Mutations in a minibinder against an Actinomycetes NAD(P)-binding domain-containing protein

The binder covered a patch of helix, strand and loop on this Actinomycetes NAD(P)-binding domain-containing protein, where aromatic and aliphatic side chains lay among charged ones. All structures and binding effects described here were computed predictions, not measurements.

Target: MSTFVVVGGAGRTGRRITERLASGGHRVVVAGRSTEPPLDLTAKPDPALFVGTEGVVIVAEPPKEPDAAEAAMHGGVAAIAEIAAREDIPVVLVSQIYLTRPAEHPEMSARIDARARGEQALRESGAQYTIVRPSWLHDLPAGGVRVEQGDTGEGRVSRDAVADAVVAALFDPSASGKTFELYDDEDSPRPDWPSVFAALHPDQ

Starting binder: MNYEGMTPLERIIEAASDAYSEAIENGIYSKEMLETLKAILEEAKNNDDIPFSLELFVSYLIKAIEEKLQ

Modelled complex:
């Protein structure tokens, strides 16, 4: 039995992750602004929330207001990454596609850039990490999945497929130091995650 | 599409997306239909409660519709 913290674990993707971890016999701490214990990504996290855990998932959506998005998606992610590096806890960050393409969505660029800064802070933190970038989420069951790197794709992805990828990454050292994007693709197989992770290029 | 568990905003966006995709796939659409779908999506995008990932999806879809209207 291991203990995991899921930041944003009460959301639709977060619940799918927590349910999978709980079904695997693990203890899950769901952390959010209205949970017990509370965690507000716009504020400094309490390091005690992470002591004795074996993994952290960050699956929170950015606030709409740009300063709050910066505080949460950059500042909050960086602070958790610092704690995780010190405590030797792997981090799986659920990000989003388009992080290298803010000019395509100029009215949203401040929030896209905040996420990009959070990703980079995690990469630079010294923590073991995996960054999962879903495409546009939906609630239908998972099918075939296309996994890409480079942030050039378009598409949609099942929240179930994202949850599968996140949980697989938490337990597979081959996922460490890697960033990838997920898309539904009926022409692709259901993923064999160990093989998928092994084939990915590291971020460096 | 199963809308159970969606907010009203999410249901409207998914319905508009489904209608657009079907119309394009079948080649059955009018300027008025596309303009209506775009207006629905623009209203949804400006909602203060729209999740970020869904706002990105709506932005992409509006852009695709605009290209068809040219």
């Amino acid at each position: 039995m291991s203990t995991f913290v899921v930041v944003g674990g009460a959301g639709r993707t977060g619940r799918r992750i927590t349910e999978r971890l709980a079904s695997g016999g693990h203890r899950v701490v769901v952390a959010g602004r209205s949970t017990e214990p509370p965690l507000d990504l716009t504020a400094k996290p309490d390091p005690a929330l992470f002591v004795g855990t074996e993994g952290v998932v960050i699956v929170a959506e950015p606030p709409k207001e740009p300063d709050a998005a910066e505080a949460a998606m950059h500042g909050g992610v960086a602070a958790i990454a610092e704690i995780a590096a010190r405590e030797d806890i792997p981090v799986v960050l659920v990000s989003q596609i388009y992080l290298t393409r803010p000019a395509e969505h100029p009215e949203m660029s401040a929030r896209i850039d905040a996420r990009a800064r959070g990703e980079q802070a995690l990469r630079e933190s010294g923590a073991q990490y995996t960054i999962v970038r879903p495409s546009w989420l939906h609630d239908l069951p998972a099918g075939g999945v296309r996994v890409e790197q480079g942030d050039t794709g378009e598409g949609r992805v099942s929240r179930d497929a994202v949850a599968d990828a996140v949980v697989a990454a938490l337990f597979d050292p081959s996922a460490s130091g890697k960033t990838f994007e997920l898309y539904d693709d009926e022409d692709s197989p259901r993923p064999d995650w160990p093989s998928v992770f092994a084939a990915l290029h590291p971020d460096q | 599409m199963n809308y159970e568990g969606m907010t009203p905003l999410e249901r409207i966006i998914e319905a508009a997306s489904d209608a657009y995709s079907e119309a394009i796939e079948n080649g059955i659409y009018s300027k008025e239909m596309l303009e209506t779908l775009k207006a629905i999506l623009e209203e949804a995008k400006n909602n203060d409660d729209i999740p970020f990932s869904l706002e990105l999806f709506v932005s992409y879809l509006i852009k695709a519709i605009e290209e068809k209207l040219q």

The 70-residue starting binder was the first template. Its third helix set Phe52, Leu56 and Phe57 against the target, while its first formed salt bridges with target Arg12 and Arg156. Mutations always refer to the binder.

Design 1. In this binder, Ile13Ser, Ser17Ala, Asn47Asp and Asp48Glu were predicted to boost binding. Ser13 and Ala17 packed on target Trp136, where their predecessors had no steady contact, suggesting that small side chains let the first helix approach the ring. Loop residue Glu48 gained a backbone hydrogen bond to target Lys64, and binder Asp18 a salt bridge to Arg156. All four mutations entered the template, their separate contributions unknown.

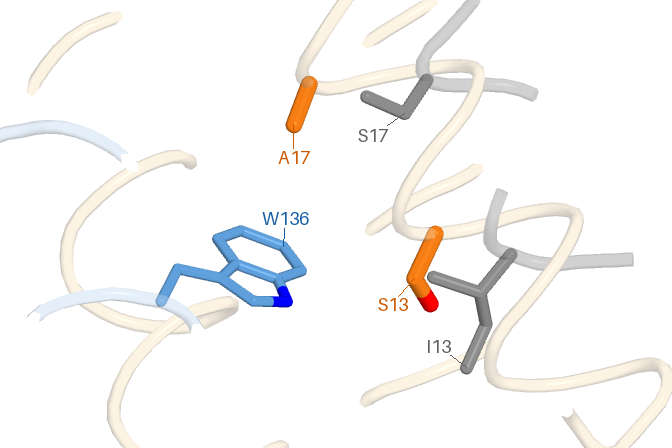
Ser17Ala and Ile13Ser beside target Trp136, with old side chains gray, new ones orange and target residues blue. Only one of the repeated predictions is pictured each time, with dashes for its possible hydrogen bonds; the discussion ignores those that don't recur across predictions.

Design 2. Tyr29Phe, Lys45Glu, Phe57Glu and Tyr60His, computed against the template, were strongly negative for binding, with no reliable pose. In the template, Phe57 had packed among target Ile97, Tyr98 and Trp136, probably a poor place for a carboxylate. Lys45Glu also reversed a charge that had paired with target Glu107.

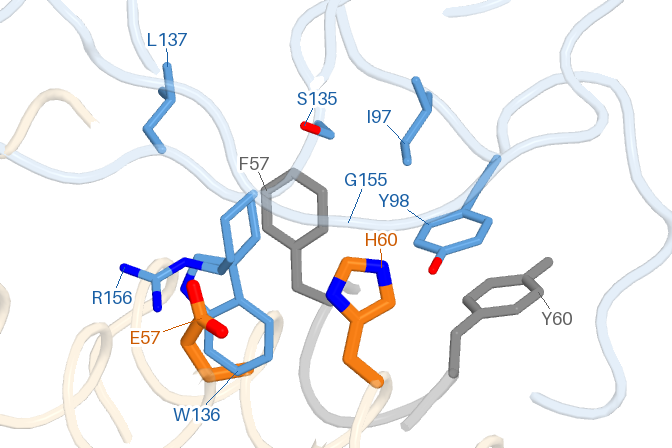
Phe57Glu and Tyr60His overlaid on the template pose, near target Ile97, Tyr98 and Trp136.

Design 3. Under Ser13Thr, Ser21Tyr and Phe57Glu, the predicted interface became much weaker, and the binder could not be placed with confidence. Ser13 had touched target Trp136, while Ser21 had no steady partner. Suspicion again fell on burying a charge at 57, though that mutation was not isolated.

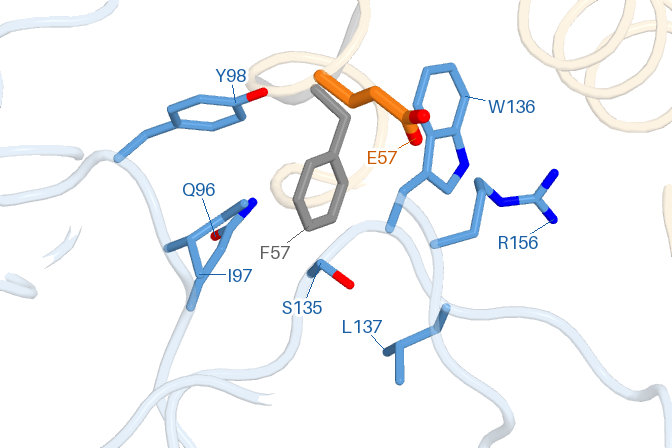
Phe57Glu overlaid on the template pose, near target Gln96, Tyr98 and Trp136.

Design 4. Following Lys45Pro, Leu56Ala, Phe57Arg and Lys63Arg, the binder was expected to bind far less tightly, and its position was uncertain. Alanine shortened a side chain that had packed on target Met108 and Ile112, arginine brought charge to 57, and proline may have distorted the second helix.

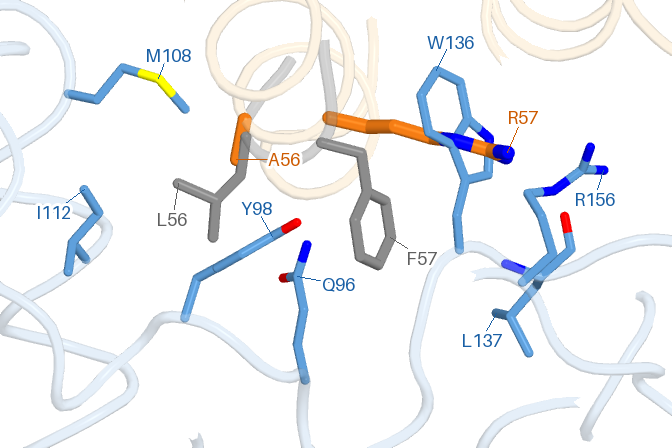
Phe57Arg and Leu56Ala overlaid on the template pose, near target Met108, Ile112 and Trp136.

Design 5. With Lys45Arg, Pro51Arg and Glu55Asp in place, predicted binding fell sharply, leaving no dependable pose. Glu55 had packed on target Met108 and paired with Arg111, which the shorter aspartate might not reach. Pro51 had only grazed the target, but may have shaped the loop before the third helix.

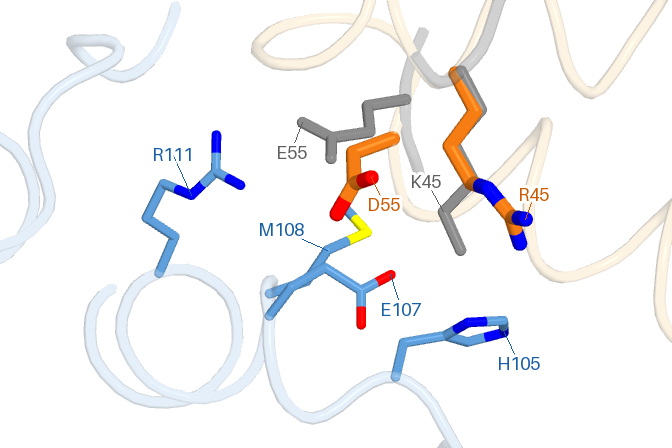
Glu55Asp and Lys45Arg overlaid on the template pose, near target Glu107, Met108 and Arg111.

Design 6. Modelled binding strength for the Asp18Pro, Glu48Gln, Leu56Val and Phe57Val variant seemed far lower than for the template, with no convincing placement. Valine is short and favors helices poorly, so it may have underfilled both third-helix sites. Proline also removed the carboxylate that had paired with target Arg156.

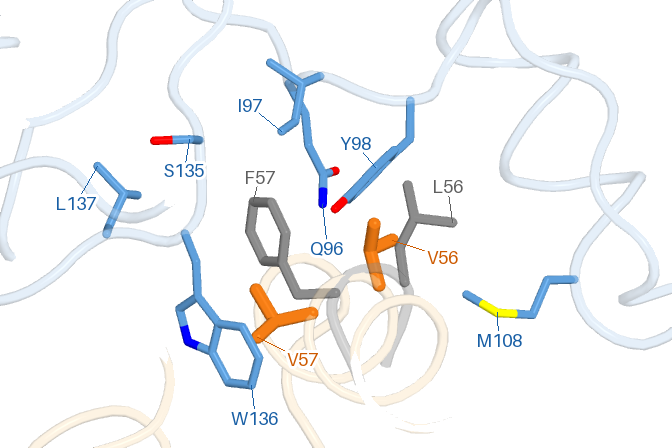
Leu56Val and Phe57Val overlaid on the template pose, near target Tyr98, Met108 and Trp136.

Design 7. In this binder, Ser21Tyr alone was predicted to boost binding. Serine had made no steady contact from the first helix, whereas tyrosine packed on target Glu154, Gly155 and Arg156. Its broad ring probably covered surface that serine could not reach. This became the template, and made Ser21Tyr an unlikely culprit in design 3.

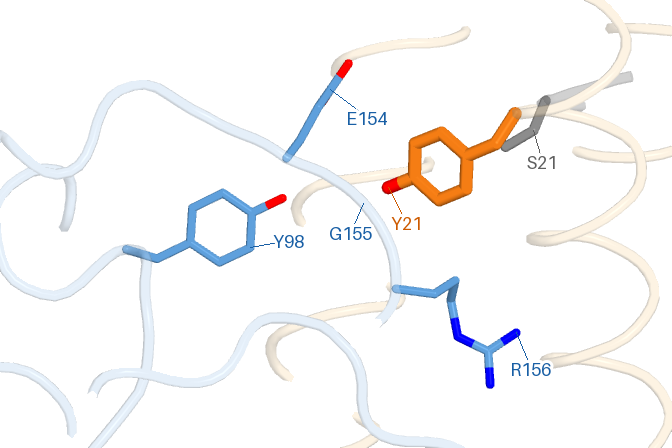
Ser21Tyr beside target Glu154, Gly155 and Arg156.

Design 8. Computed against the new template, Glu10Asp, Lys45Arg, Ser53Met and Tyr60His were negative for binding. Asp10 kept the salt bridge to target Arg12, but Arg45 lost the one to Glu107, and Met53 traded hydrogen bonds with Glu61 for packing. His60 gained hydrogen bonds but lost target Arg101. The new contacts apparently did not offset the losses.

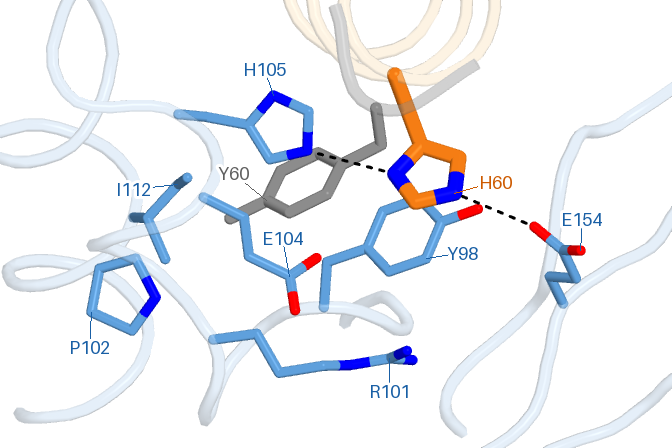
Tyr60His among target Tyr98, Arg101, His105 and Glu154.

Design 9. Under Tyr60Lys, the modelled interface became much weaker. Tyrosine had packed on target Tyr98, Arg101 and His105. Lysine formed salt bridges with Glu104 and Glu154, but the pose shifted and binder Tyr21 lost its packing. Exposed charge pairs seemed a poor substitute for the large ring.

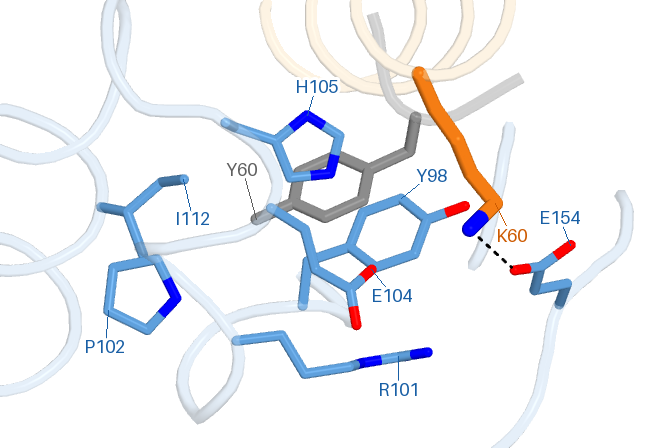
Tyr60Lys among target Tyr98, Glu104, His105 and Glu154.

Design 10. Following Ser59Asp, the binder was predicted to bind far less tightly, and no trustworthy pose emerged. Serine had lain against target His105 from the third helix. Aspartate may have crowded that spot or been repelled by nearby Glu107.

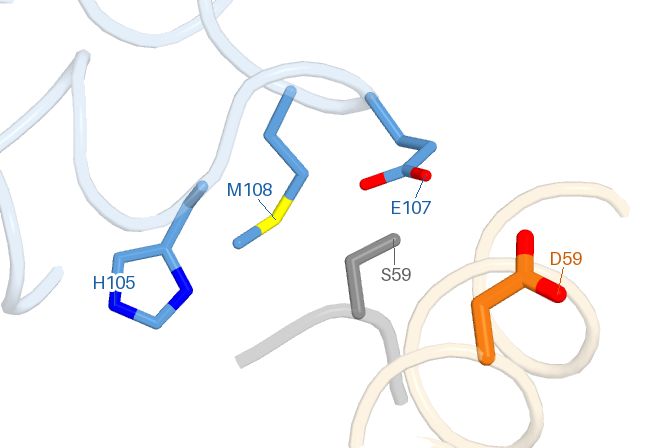
Ser59Asp near target His105, Glu107 and Met108.

Design 11. With Leu61Asn in place, computed binding fell steeply. Leucine had packed on target Trp136, while asparagine made no steady contact. The pose moved, and binder Ala17 also left Trp136, suggesting that the nonpolar leucine had helped seat both the first and third helices.

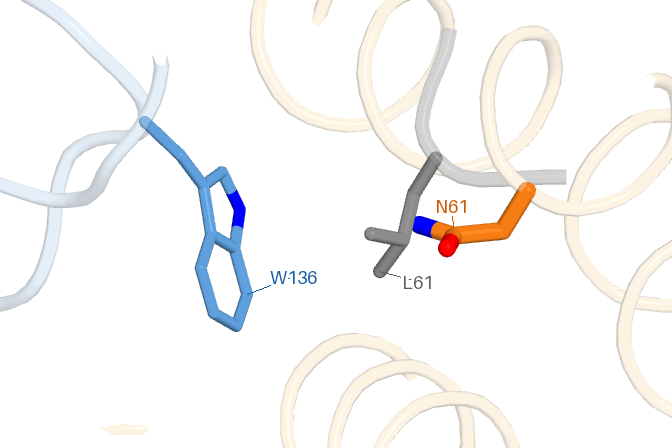
Leu61Asn beside target Trp136.

Design 12. Predicted binding strength for the Ser13Asp, Glu55Ala, Ser59Gly and Lys63Ala variant seemed far below the template's, and the pose was unresolved. Aspartate put charge beside target Trp136, while the other mutations trimmed side chains that had met Arg111, His105 and Glu104, respectively. Any could have contributed.

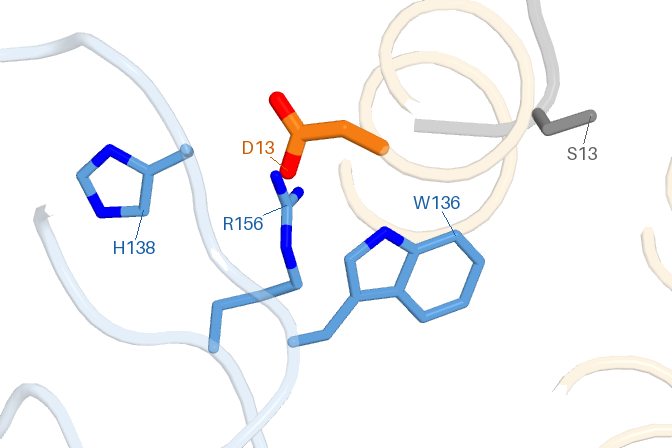
Ser13Asp overlaid on the template pose, near target Trp136, His138 and Arg156.

Design 13. In this binder, Glu14Lys was predicted to reduce binding greatly, with no credible pose. On the first helix, Glu14 had packed on target Trp136 and formed a salt bridge with Arg156. Reversing the charge probably turned that attraction into repulsion.

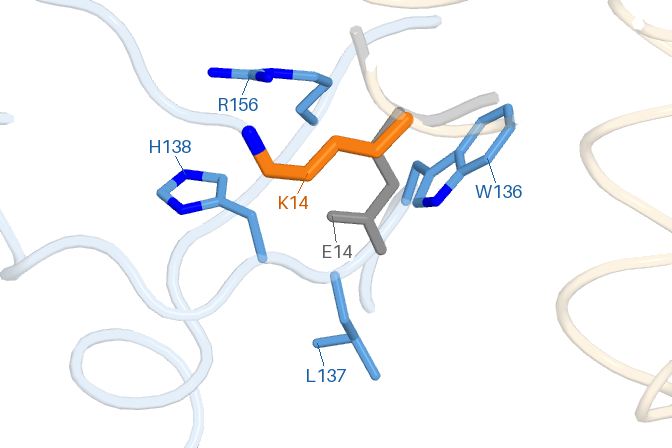
Glu14Lys near target Trp136 and Arg156.

Design 14. The computed outcome for Ile50Lys, Phe52Leu and Leu56Gln was strongly negative for binding, and placement remained doubtful. Phe52 had packed on target Pro62, Met108 and Arg111, with Leu56 alongside on Met108 and Ile112. Shrinking one and making the other polar plausibly undermined this hydrophobic cluster.

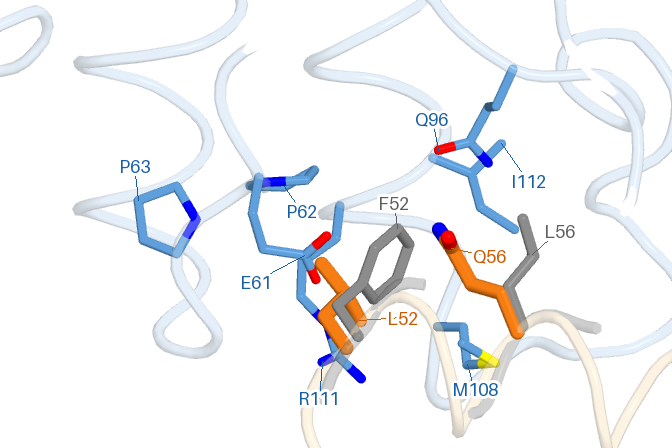
Phe52Leu and Leu56Gln overlaid on the template pose, near target Pro62, Met108, Arg111 and Ile112.

Design 15. Under Ala23Ile, Phe57Met and Val58Ser, the predicted interface became much stronger. Met57 kept only Trp136 of phenylalanine's target partners, Ser58 lost valine's contact with that ring, and Ile23 made no steady contact. These local changes did not explain the gain. However, the pose shifted, bringing binder Tyr20 onto Trp136 and into a hydrogen bond with Glu154, while binder Glu10 and Glu14 lost contacts. Flexible, nonpolar methionine may have permitted this, but all three mutations entered the template together.

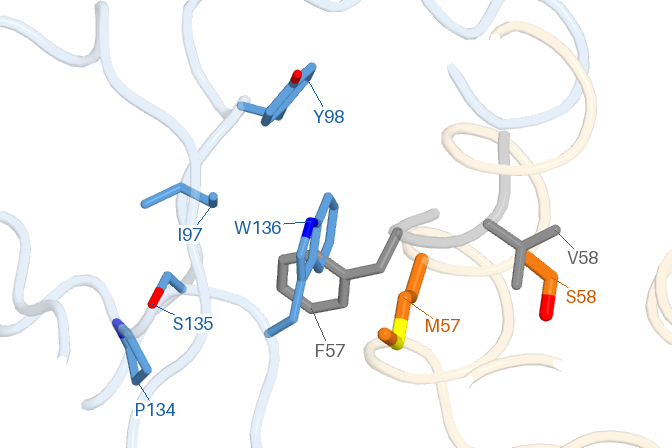
Phe57Met and Val58Ser near target Ile97, Tyr98 and Trp136.

Design 16. Following Glu25Ala, Ile50Val, Phe52Leu and Tyr60Lys, the binder was expected to bind far less tightly. Ala25 lost the salt bridge to target Arg156, and Leu52 no longer reached Ile112 or Arg115. Lys60 again paired with Glu104 and Glu154, but left Trp136 and sat near the like-charged Arg101, consistent with design 9.

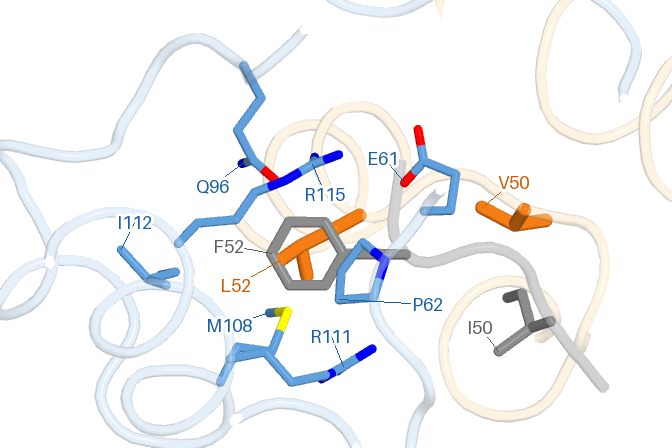
Phe52Leu and Ile50Val near target Pro62, Met108, Ile112 and Arg115.

Design 15 was the best overall, with a confidently modelled interface and far better predicted binding than the start. It carried the mutations of designs 1, 7 and 15.

Final binder: MNYEGMTPLERISEAAADAYYEIIENGIYSKEMLETLKAILEEAKNDEDIPFSLELMSSYLIKAIEEKLQ

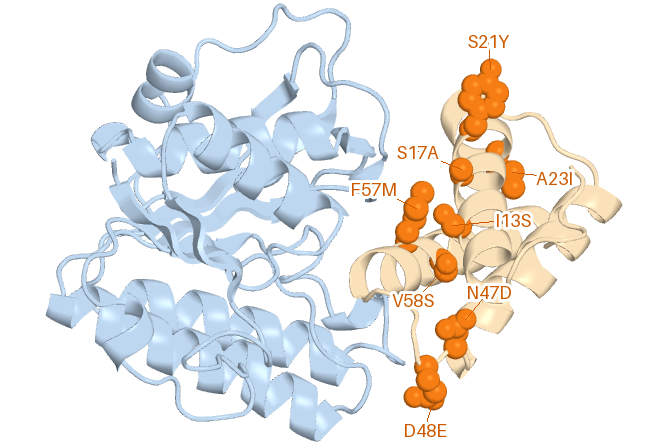
The final complex, with the target pale blue, the binder pale orange and side chains that differ from the start as orange spheres.

The predictions favored nonpolar packing on two target patches. Around Met108, binder Phe52 and Leu56 supplied a large ring and a long aliphatic side chain. Around Trp136, Tyr20, Met57 and Tyr60 carried the final interface, with both tyrosines hydrogen-bonding to target Glu154. Small residues at 13 and 17, Tyr21 and Leu61 had suited the earlier pose and were retained.

At the rim, the predictions favored complementary charge: binder Glu25 (earlier Glu14) against target Arg156, Glu55 against Lys64 and Arg111, and Lys45 against Glu107. Small polar Ser53 and Ser59 suited target Glu61 and His105. Single mutations argued against lysine at 14 or 60, aspartate at 59 and asparagine at 61. Combined mutations argued, less conclusively, against charge at 57, smaller or polar side chains at 52 and 56, and proline within the helices.